# Fitting a minibinder to the surface of a Rieske domain

The surface covered by the binder in this study consists of several β-strands and their neighbouring loops, where hydrophobic side chains lie among charged ones. It belongs to a Rieske [2Fe-2S] domain-containing protein from the Terrabacteria group. All structures and verdicts on binding here are computed predictions, not experimental measurements.

Target sequence: MGKHIIGPVGQFSDGTVKIVDLEGKSVGIVCTGGKFYALRNLCPHQGGPACGGIFPTLKAAIQANGRIVEYNDYEEPVVSCPWHGWEFDVKTGECLADRTRRIAVYDATIENDSVIVTIP

Starting sequence of the 68-residue binder: GPAADLPDGTEVYVVVQNRRGRRRVYVISLSPPRSGTLEFDDETVDVDLLRAERLDDRRDRPTFLVRQ

Structure prediction before any mutation:
């Protein structure tokens, strides 16, 4: 079990992803909603960078006139691979489009004002 | 089962896939009407949840596919 000091909390802005190499793995460090998450930056689709950006879950309503109106749910953040737009739940790593697929999620904590990621 | 068998108020994942293989996922709370159109990747996509392919058998937010 490897603990890794990523950096001081203050170097991260909300809504950002920082890509780091930990034990030979590309890992996305996600800062959103005042919290930190760590996810494997490897898309199971075709090997692209799974943590290419952070977004809210996209919700939609079908209106009486047949138009579909989109709106954002910032309480359900996802990361998205830019190659084909596959999205992964930040908290679970589960792919929204194919729930048999997921990316690894690692523990991310704050200790002494630093972000710590643990690789099992 | 098809989306027609799900009660109003059920949330579902709807995977919209265009001709290029680009996917966008929506969470939709089912209510009438269950068909409409949206703009995605510079295309108008018809979304008909009554004919969408179900991708899993989950009870909580089952997933449906709409393919262009």
């Amino acid at each position: 079990m490897g603990k890794h000091i990523i950096g001081p909390v203050g170097q991260f802005s909300d809504g950002t992803v920082k890509i780091v190499d930990l034990e030979g793995k590309s890992v996305g460090i996600v800062c959103t909603g005042g919290k930190f998450y760590a996810l494997r930056n490897l898309c199971p689709h075709q090997g692209g960078p799974a943590c290419g950006g952070i977004f809210p879950t996209l919700k939609a309503a079908i209106q009486a006139n047949g138009r579909i109106v989109e709106y954002n749910d910032y309480e359900e953040p996802v990361v998205s691979c830019p190659w084909h737009g596959w999205e992964f739940d930040v908290k679970t790593g589960e792919c929204l489009a194919d729930r048999t697929r997921r990316i690894a999620v690692y523990d991310a904590t704050i200790e002494n004002d630093s972000v710590i990621v643990t690789i099992p | 089962g098809p989306a027609a068998d799900l009660p109003d108020g059920t949330e579902v994942y709807v995977v919209v896939q265009n001709r290029r293989g680009r996917r966008r996922v929506y969470v939709i709370s089912l209510s009438p009407p269950r068909s409409g159109t949206l703009e995605f990747d510079d295309e108008t996509v018809d979304v008909d949840l009554l004919r969408a392919e179900r991708l899993d058998d989950r009870r909580d937010r089952p997933t449906f596919l709409v393919r262009q």

At the outset, the binder's second strand forms backbone hydrogen bonds with target Leu58, Ala60 and His84, while its third strand pairs with target Gly66 and Ile68. Each round makes one mutation in the parent, meaning the best design so far, and is judged against it.

## 1. Aspartate in place of Gly21

Binder Gly21, in the second strand, only grazes target His84. With aspartate here, computed binding goes up, and the mutant becomes the parent.

Asp21 lies lightly against target His45 and His84. Binder Val25 gains a backbone hydrogen bond to target Glu87, while binder Tyr26 loses its hydrogen bond to target Glu70 and binder Arg58 its salt bridge to target Glu94. A short polar side chain may suit the histidines, or may steady a strand that glycine leaves flexible.

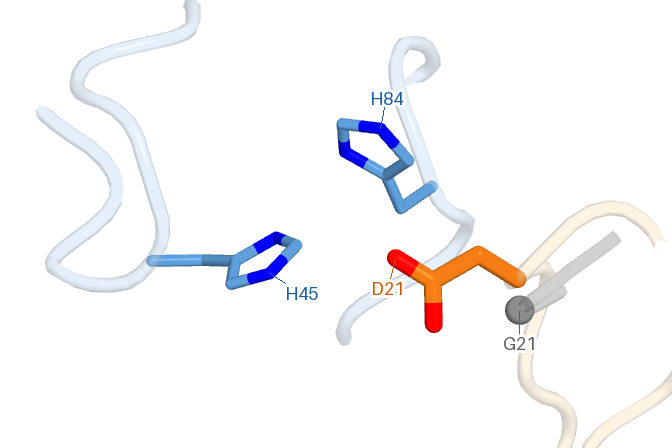
Aspartate in place of Gly21 near target His45 and His84, with the old residue gray, the new one orange and the target's residues blue. Here and below, any dashes link polar atoms that lie close in one sampled model; the text counts only contacts that most of the models share.

## 2. Glutamine in place of Val27

Val27, in the binder's second strand, hydrogen-bonds to the backbone of target Leu58 and Ala60 and rests against target Lys59. Glutamine is predicted to weaken binding, so the parent stands.

Gln27 keeps these contacts, but the salt bridge from binder Glu11 to target Lys59 disappears. The longer side chain may disturb the lysine, and it lacks valine's strong preference for strands.

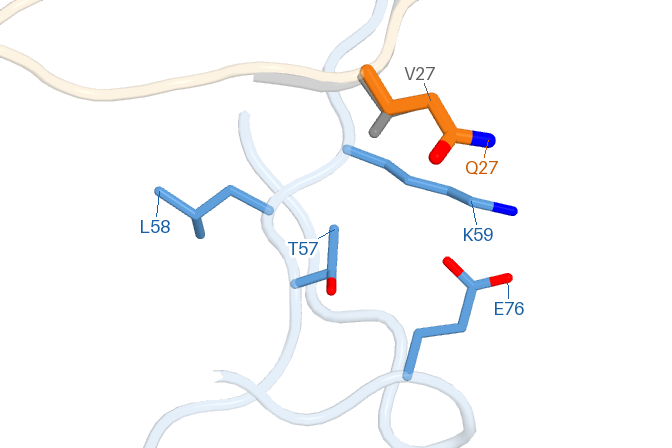
Glutamine in place of Val27, with target Thr57, Leu58, Lys59 and Glu76.

## 3. Glycine in place of Arg23

Binder Arg23 pairs its backbone with target His84 and lays its side chain on target Trp86. The mutation to glycine is predicted to impair binding and is set aside.

Gly23 holds no lasting contact. Its binder neighbours also let go: Arg22 of the backbone of target Pro82 and Trp83, and Val25 of target Glu87. Removing the side chain probably loosens this whole stretch of strand.

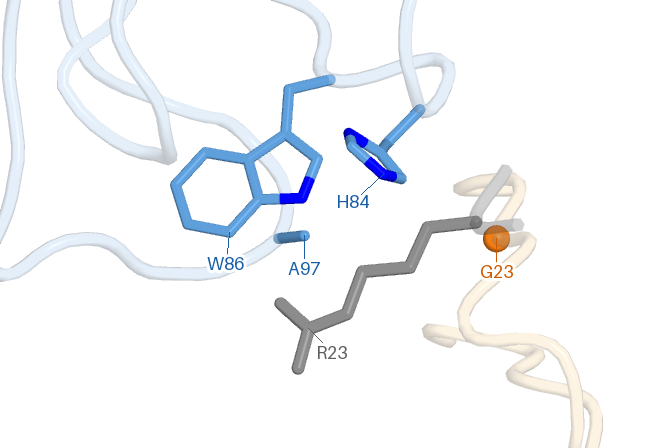
Glycine in place of Arg23, with target His84, Trp86 and Ala97.

## 4. Arginine in place of Asp56

Asp56 sits in a binder loop, just within reach of target Arg99. Computed binding goes down with arginine, which is not kept.

Arg56 brushes target Thr100 instead. Binder Asp21 and Tyr26 gain hydrogen bonds to target His45 and Glu70, respectively, without rescuing the result. Replacing an acid with a base in this arginine-rich loop plausibly makes it a poorer partner for target Arg99.

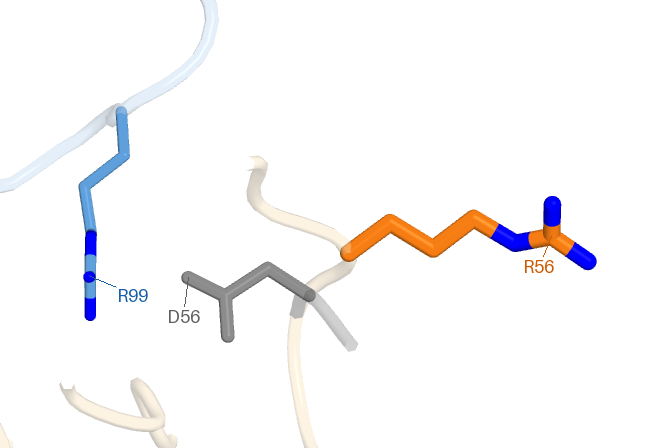
Arginine in place of Asp56, with target Arg99.

## 5. Histidine in place of Asp21

The parent's Asp21 makes glancing contact with target His45 and His84. Histidine is predicted to weaken binding, and the aspartate stays.

His21 finds no stable partner on the target. Its ring may be too bulky to settle where a short side chain can.

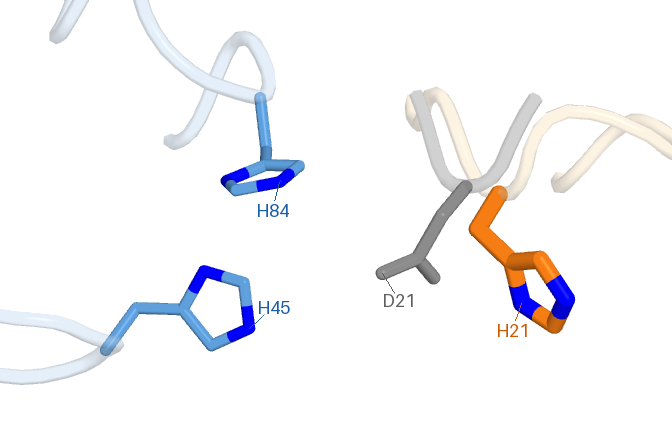
Histidine in place of Asp21, with target His45 and His84.

## 6. Leucine in place of Gly36

Gly36, in the binder's third strand, makes faint contact with target Ile62, Gly66 and Ile68. When leucine replaces it, computed binding goes down, so the glycine is retained.

Leu36 does pack against target Ile68, but binder Arg24, Ile28 and Pro33 lose their packing against target Leu58, Ala60 and Gln63, respectively. The added bulk seems to wedge the surfaces apart.

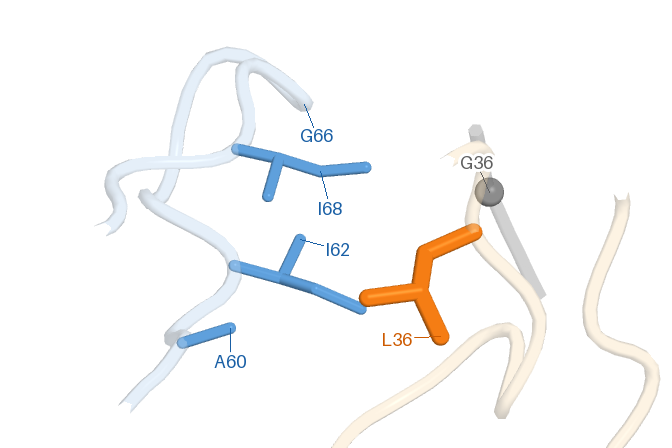
Leucine in place of Gly36, with target Ala60, Ile62, Gly66 and Ile68.

## 7. Methionine in place of Arg61

Arg61, in a binder loop, forms a salt bridge with target Glu76 but also lies near the like charge of target Lys59. Methionine leaves predicted binding about the same and is not carried forward.

Met61 has neither interaction and makes a backbone hydrogen bond to target Arg99, which also gains a salt bridge from binder Asp56. The lost attraction may be offset by these contacts and by relief from repulsion.

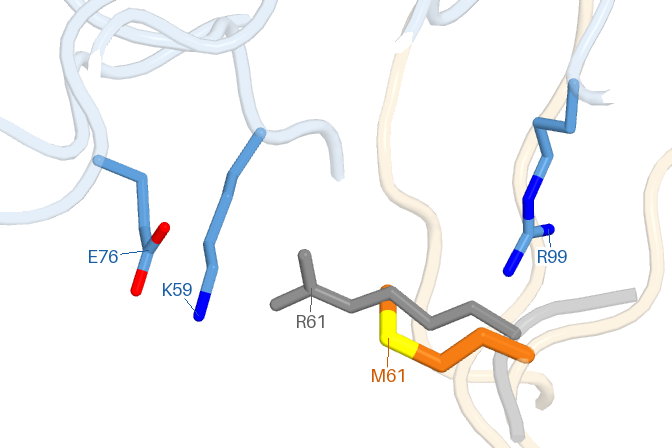
Methionine in place of Arg61, with target Lys59, Glu76 and Arg99.

## 8. Tyrosine in place of Val25

Binder Val25 nestles against target Leu96 and Ala97, with a backbone hydrogen bond to target Glu87. Tyrosine is predicted to impair binding, and the parent is unchanged.

Tyr25 keeps only the Ala97 contact. Binder Val15 leaves that alanine, and binder Arg22 loses its bonds to target Pro82 and Trp83. New polar contacts with target Glu70 and Glu94 do not compensate, suggesting that the ring is too large for a snug hydrophobic site.

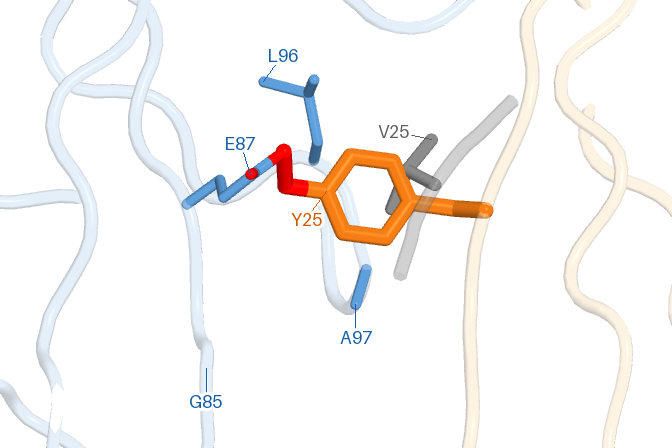
Tyrosine in place of Val25, with target Gly85, Glu87, Leu96 and Ala97.

## 9. Glutamine in place of Gly36

This round returns to binder Gly36 and its light contact with target Ile62, Gly66 and Ile68. Computed binding goes down sharply, and glutamine is discarded.

The complex cannot be modelled with confidence, so no new contacts can be assigned. Taken with leucine, the result suggests little room here, and a polar amide may be especially costly between isoleucines.

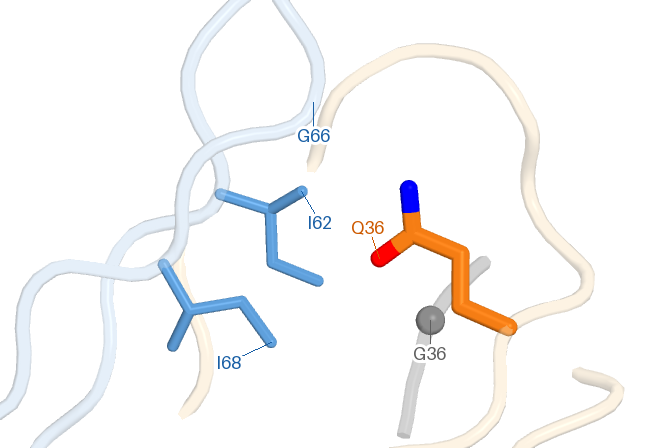
Glutamine in place of Gly36, with target Ile62, Gly66 and Ile68.

## 10. Lysine in place of Glu11

From the binder's first strand, Glu11 forms a salt bridge with target Lys59. Reversing its charge is predicted to weaken binding, so the glutamate remains.

Lys11 now sits close to the target lysine. The simplest reading is that an attraction has become a repulsion.

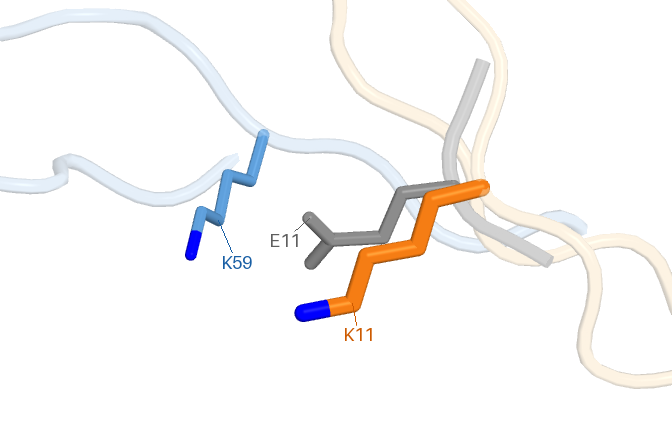
Lysine in place of Glu11, with target Lys59.

## 11. Tyrosine in place of Arg24

Arg24, in the binder's second strand, leans on target Leu58. Tyrosine is predicted to impair binding severely and is dropped.

Tyr24 makes no persistent contact. Binder Arg23 picks up target Ala97, but the hydrogen bonds from binder Arg22 to target Trp83 and from binder Val25 to target Glu87 are lost. A rigid ring probably cannot follow the surface as a slender, flexible chain does.

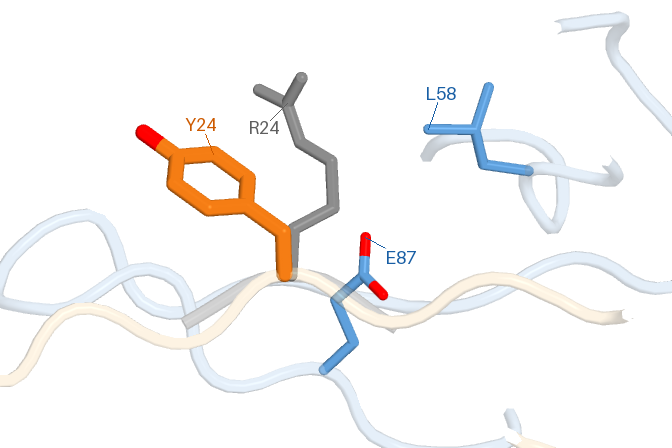
Tyrosine in place of Arg24, with target Leu58 and Glu87.

## 12. Glutamine in place of Arg23

Binder Arg23 still pairs with the backbone of target His84 and lies against target Trp86. Glutamine is predicted to improve binding, and this design, which retains Asp21, becomes the parent.

Gln23 preserves both contacts, while binder Thr63 gains a hydrogen bond to target Arg99. Considered alongside glycine, this suggests that the position needs a side chain against the tryptophan but no positive charge. Reduced charge crowding among the binder's arginines may help, though the local contacts do not explain the gain.

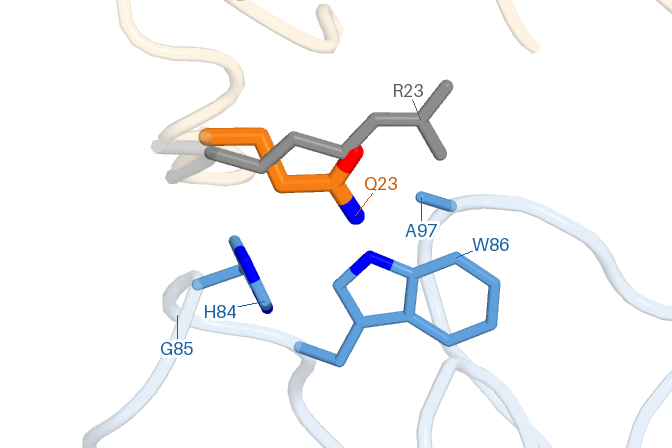
Glutamine in place of Arg23, with target His84, Gly85, Trp86 and Ala97.

## 13. Glutamine in place of Arg24

In the new parent, Arg24 continues to rest on target Leu58. Computed binding holds roughly level with glutamine, and the arginine stays.

Gln24 maintains that packing and adds a hydrogen bond to target Glu87, while binder Thr63 loses its bond to target Arg99. Given the tyrosine result, a flexible shape appears more important here than charge.

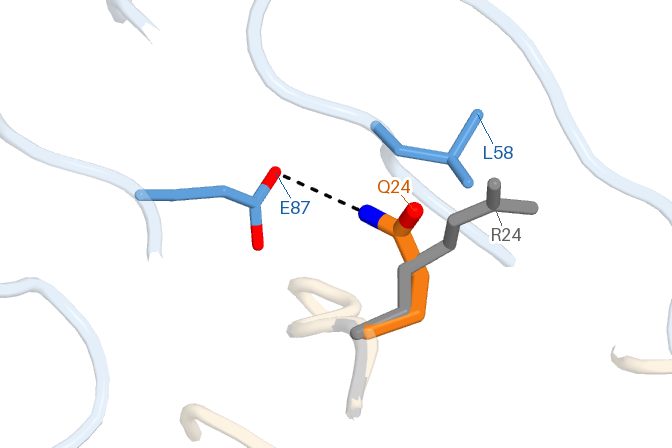
Glutamine in place of Arg24, with target Leu58 and Glu87.

## 14. Leucine in place of Pro33

Pro33, in a binder loop, covers target Ile62, Gln63 and Ala64. The mutation makes little difference to predicted binding and is not adopted.

Leu33 contacts the isoleucine and glutamine but not the alanine. Either nonpolar residue seems able to cover this patch adequately.

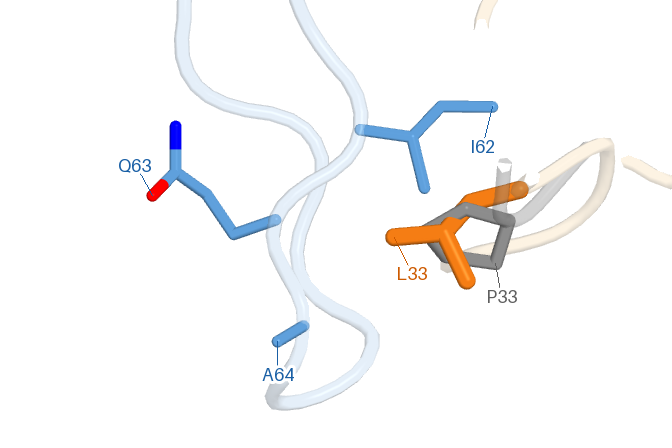
Leucine in place of Pro33, with target Ile62, Gln63 and Ala64.

## 15. Serine in place of Asp21

Asp21 of the current parent packs against target His84. With serine, predicted binding is essentially unchanged, and the parent is kept.

Ser21 only skims the histidine. The negative charge therefore looks dispensable: what aspartate and serine share, unlike glycine or histidine, is a small polar side chain.

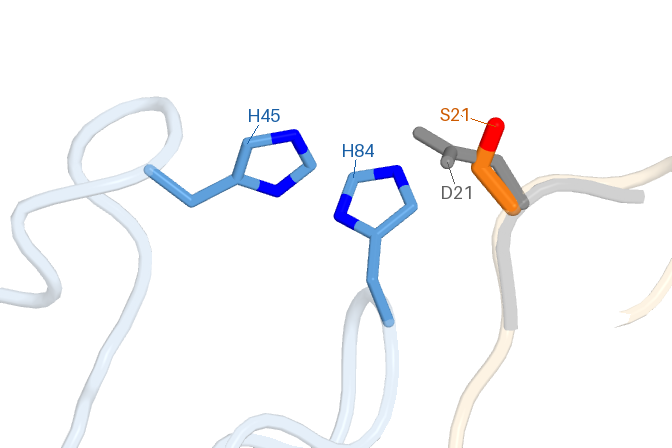
Serine in place of Asp21, with target His45 and His84.

## 16. Proline in place of Val27

Binder Val27 pairs with the backbone of target Leu58 and Ala60 and touches target Lys59. Proline is predicted to weaken binding and is not retained.

Pro27 packs against target Thr57, Leu58, Lys59 and Glu75 and keeps the Ala60 bond, but it has no amide hydrogen to offer Leu58. Binder Glu11 again loses target Lys59, now lying near the like charge of target Glu75. Broken strand pairing and this lost salt bridge probably outweigh the extra packing.

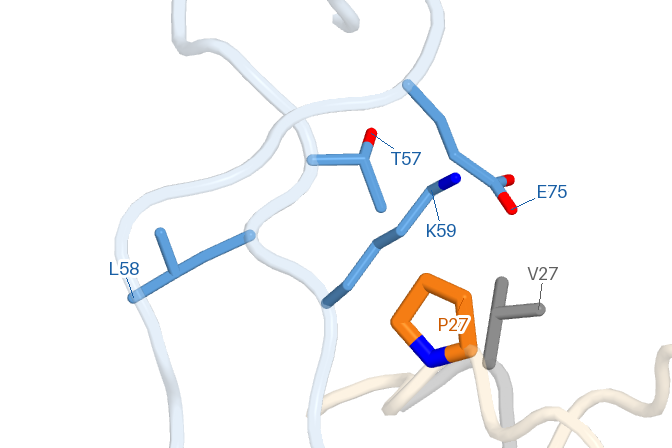
Proline in place of Val27, with target Thr57, Leu58, Lys59 and Glu75.

## The resulting design

The best design comes from round 12, with aspartate in place of Gly21 and glutamine in place of Arg23. Its interface is modelled with confidence, and it is predicted to bind far better than the starting design.

Final sequence: GPAADLPDGTEVYVVVQNRRDRQRVYVISLSPPRSGTLEFDDETVDVDLLRAERLDDRRDRPTFLVRQ

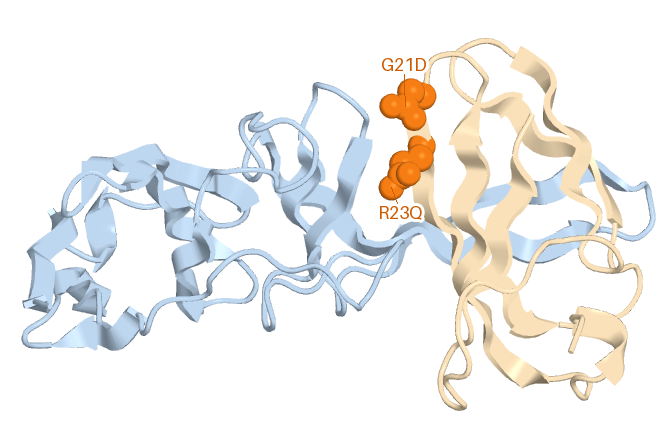
The whole final complex, with the target pale blue, the binder pale orange and the side chains that differ from the start as orange spheres.

## What the target asks of a binder

The predictions favor an interface built on strand pairing, joining binder position 23 to target His84, position 27 to target Leu58 and Ala60, and position 37 to target Gly66 and Ile68. Along the binder's second strand, they favor a small polar residue at 21, glutamine at 23 against target Trp86, and a flexible arginine or glutamine at 24 against target Leu58. Compact valines suit 25, against target Leu96 and Ala97, and 27, beside target Lys59.

Elsewhere on the binder, the models prefer glycine at 36 and acidic residues at 11 and 56, facing target Lys59 and Arg99. Positions 33 and 61 tolerate the replacements tried.

The changes to avoid, on these predictions, are rings at 21, 24 or 25, glycine at 23, proline or glutamine at 27, bulk at 36, and positive charge at 11 or 56. An added contact is no guarantee of progress: the hydrogen bond from binder Tyr26 to target Glu70 returns in several designs predicted to bind less well than their parent.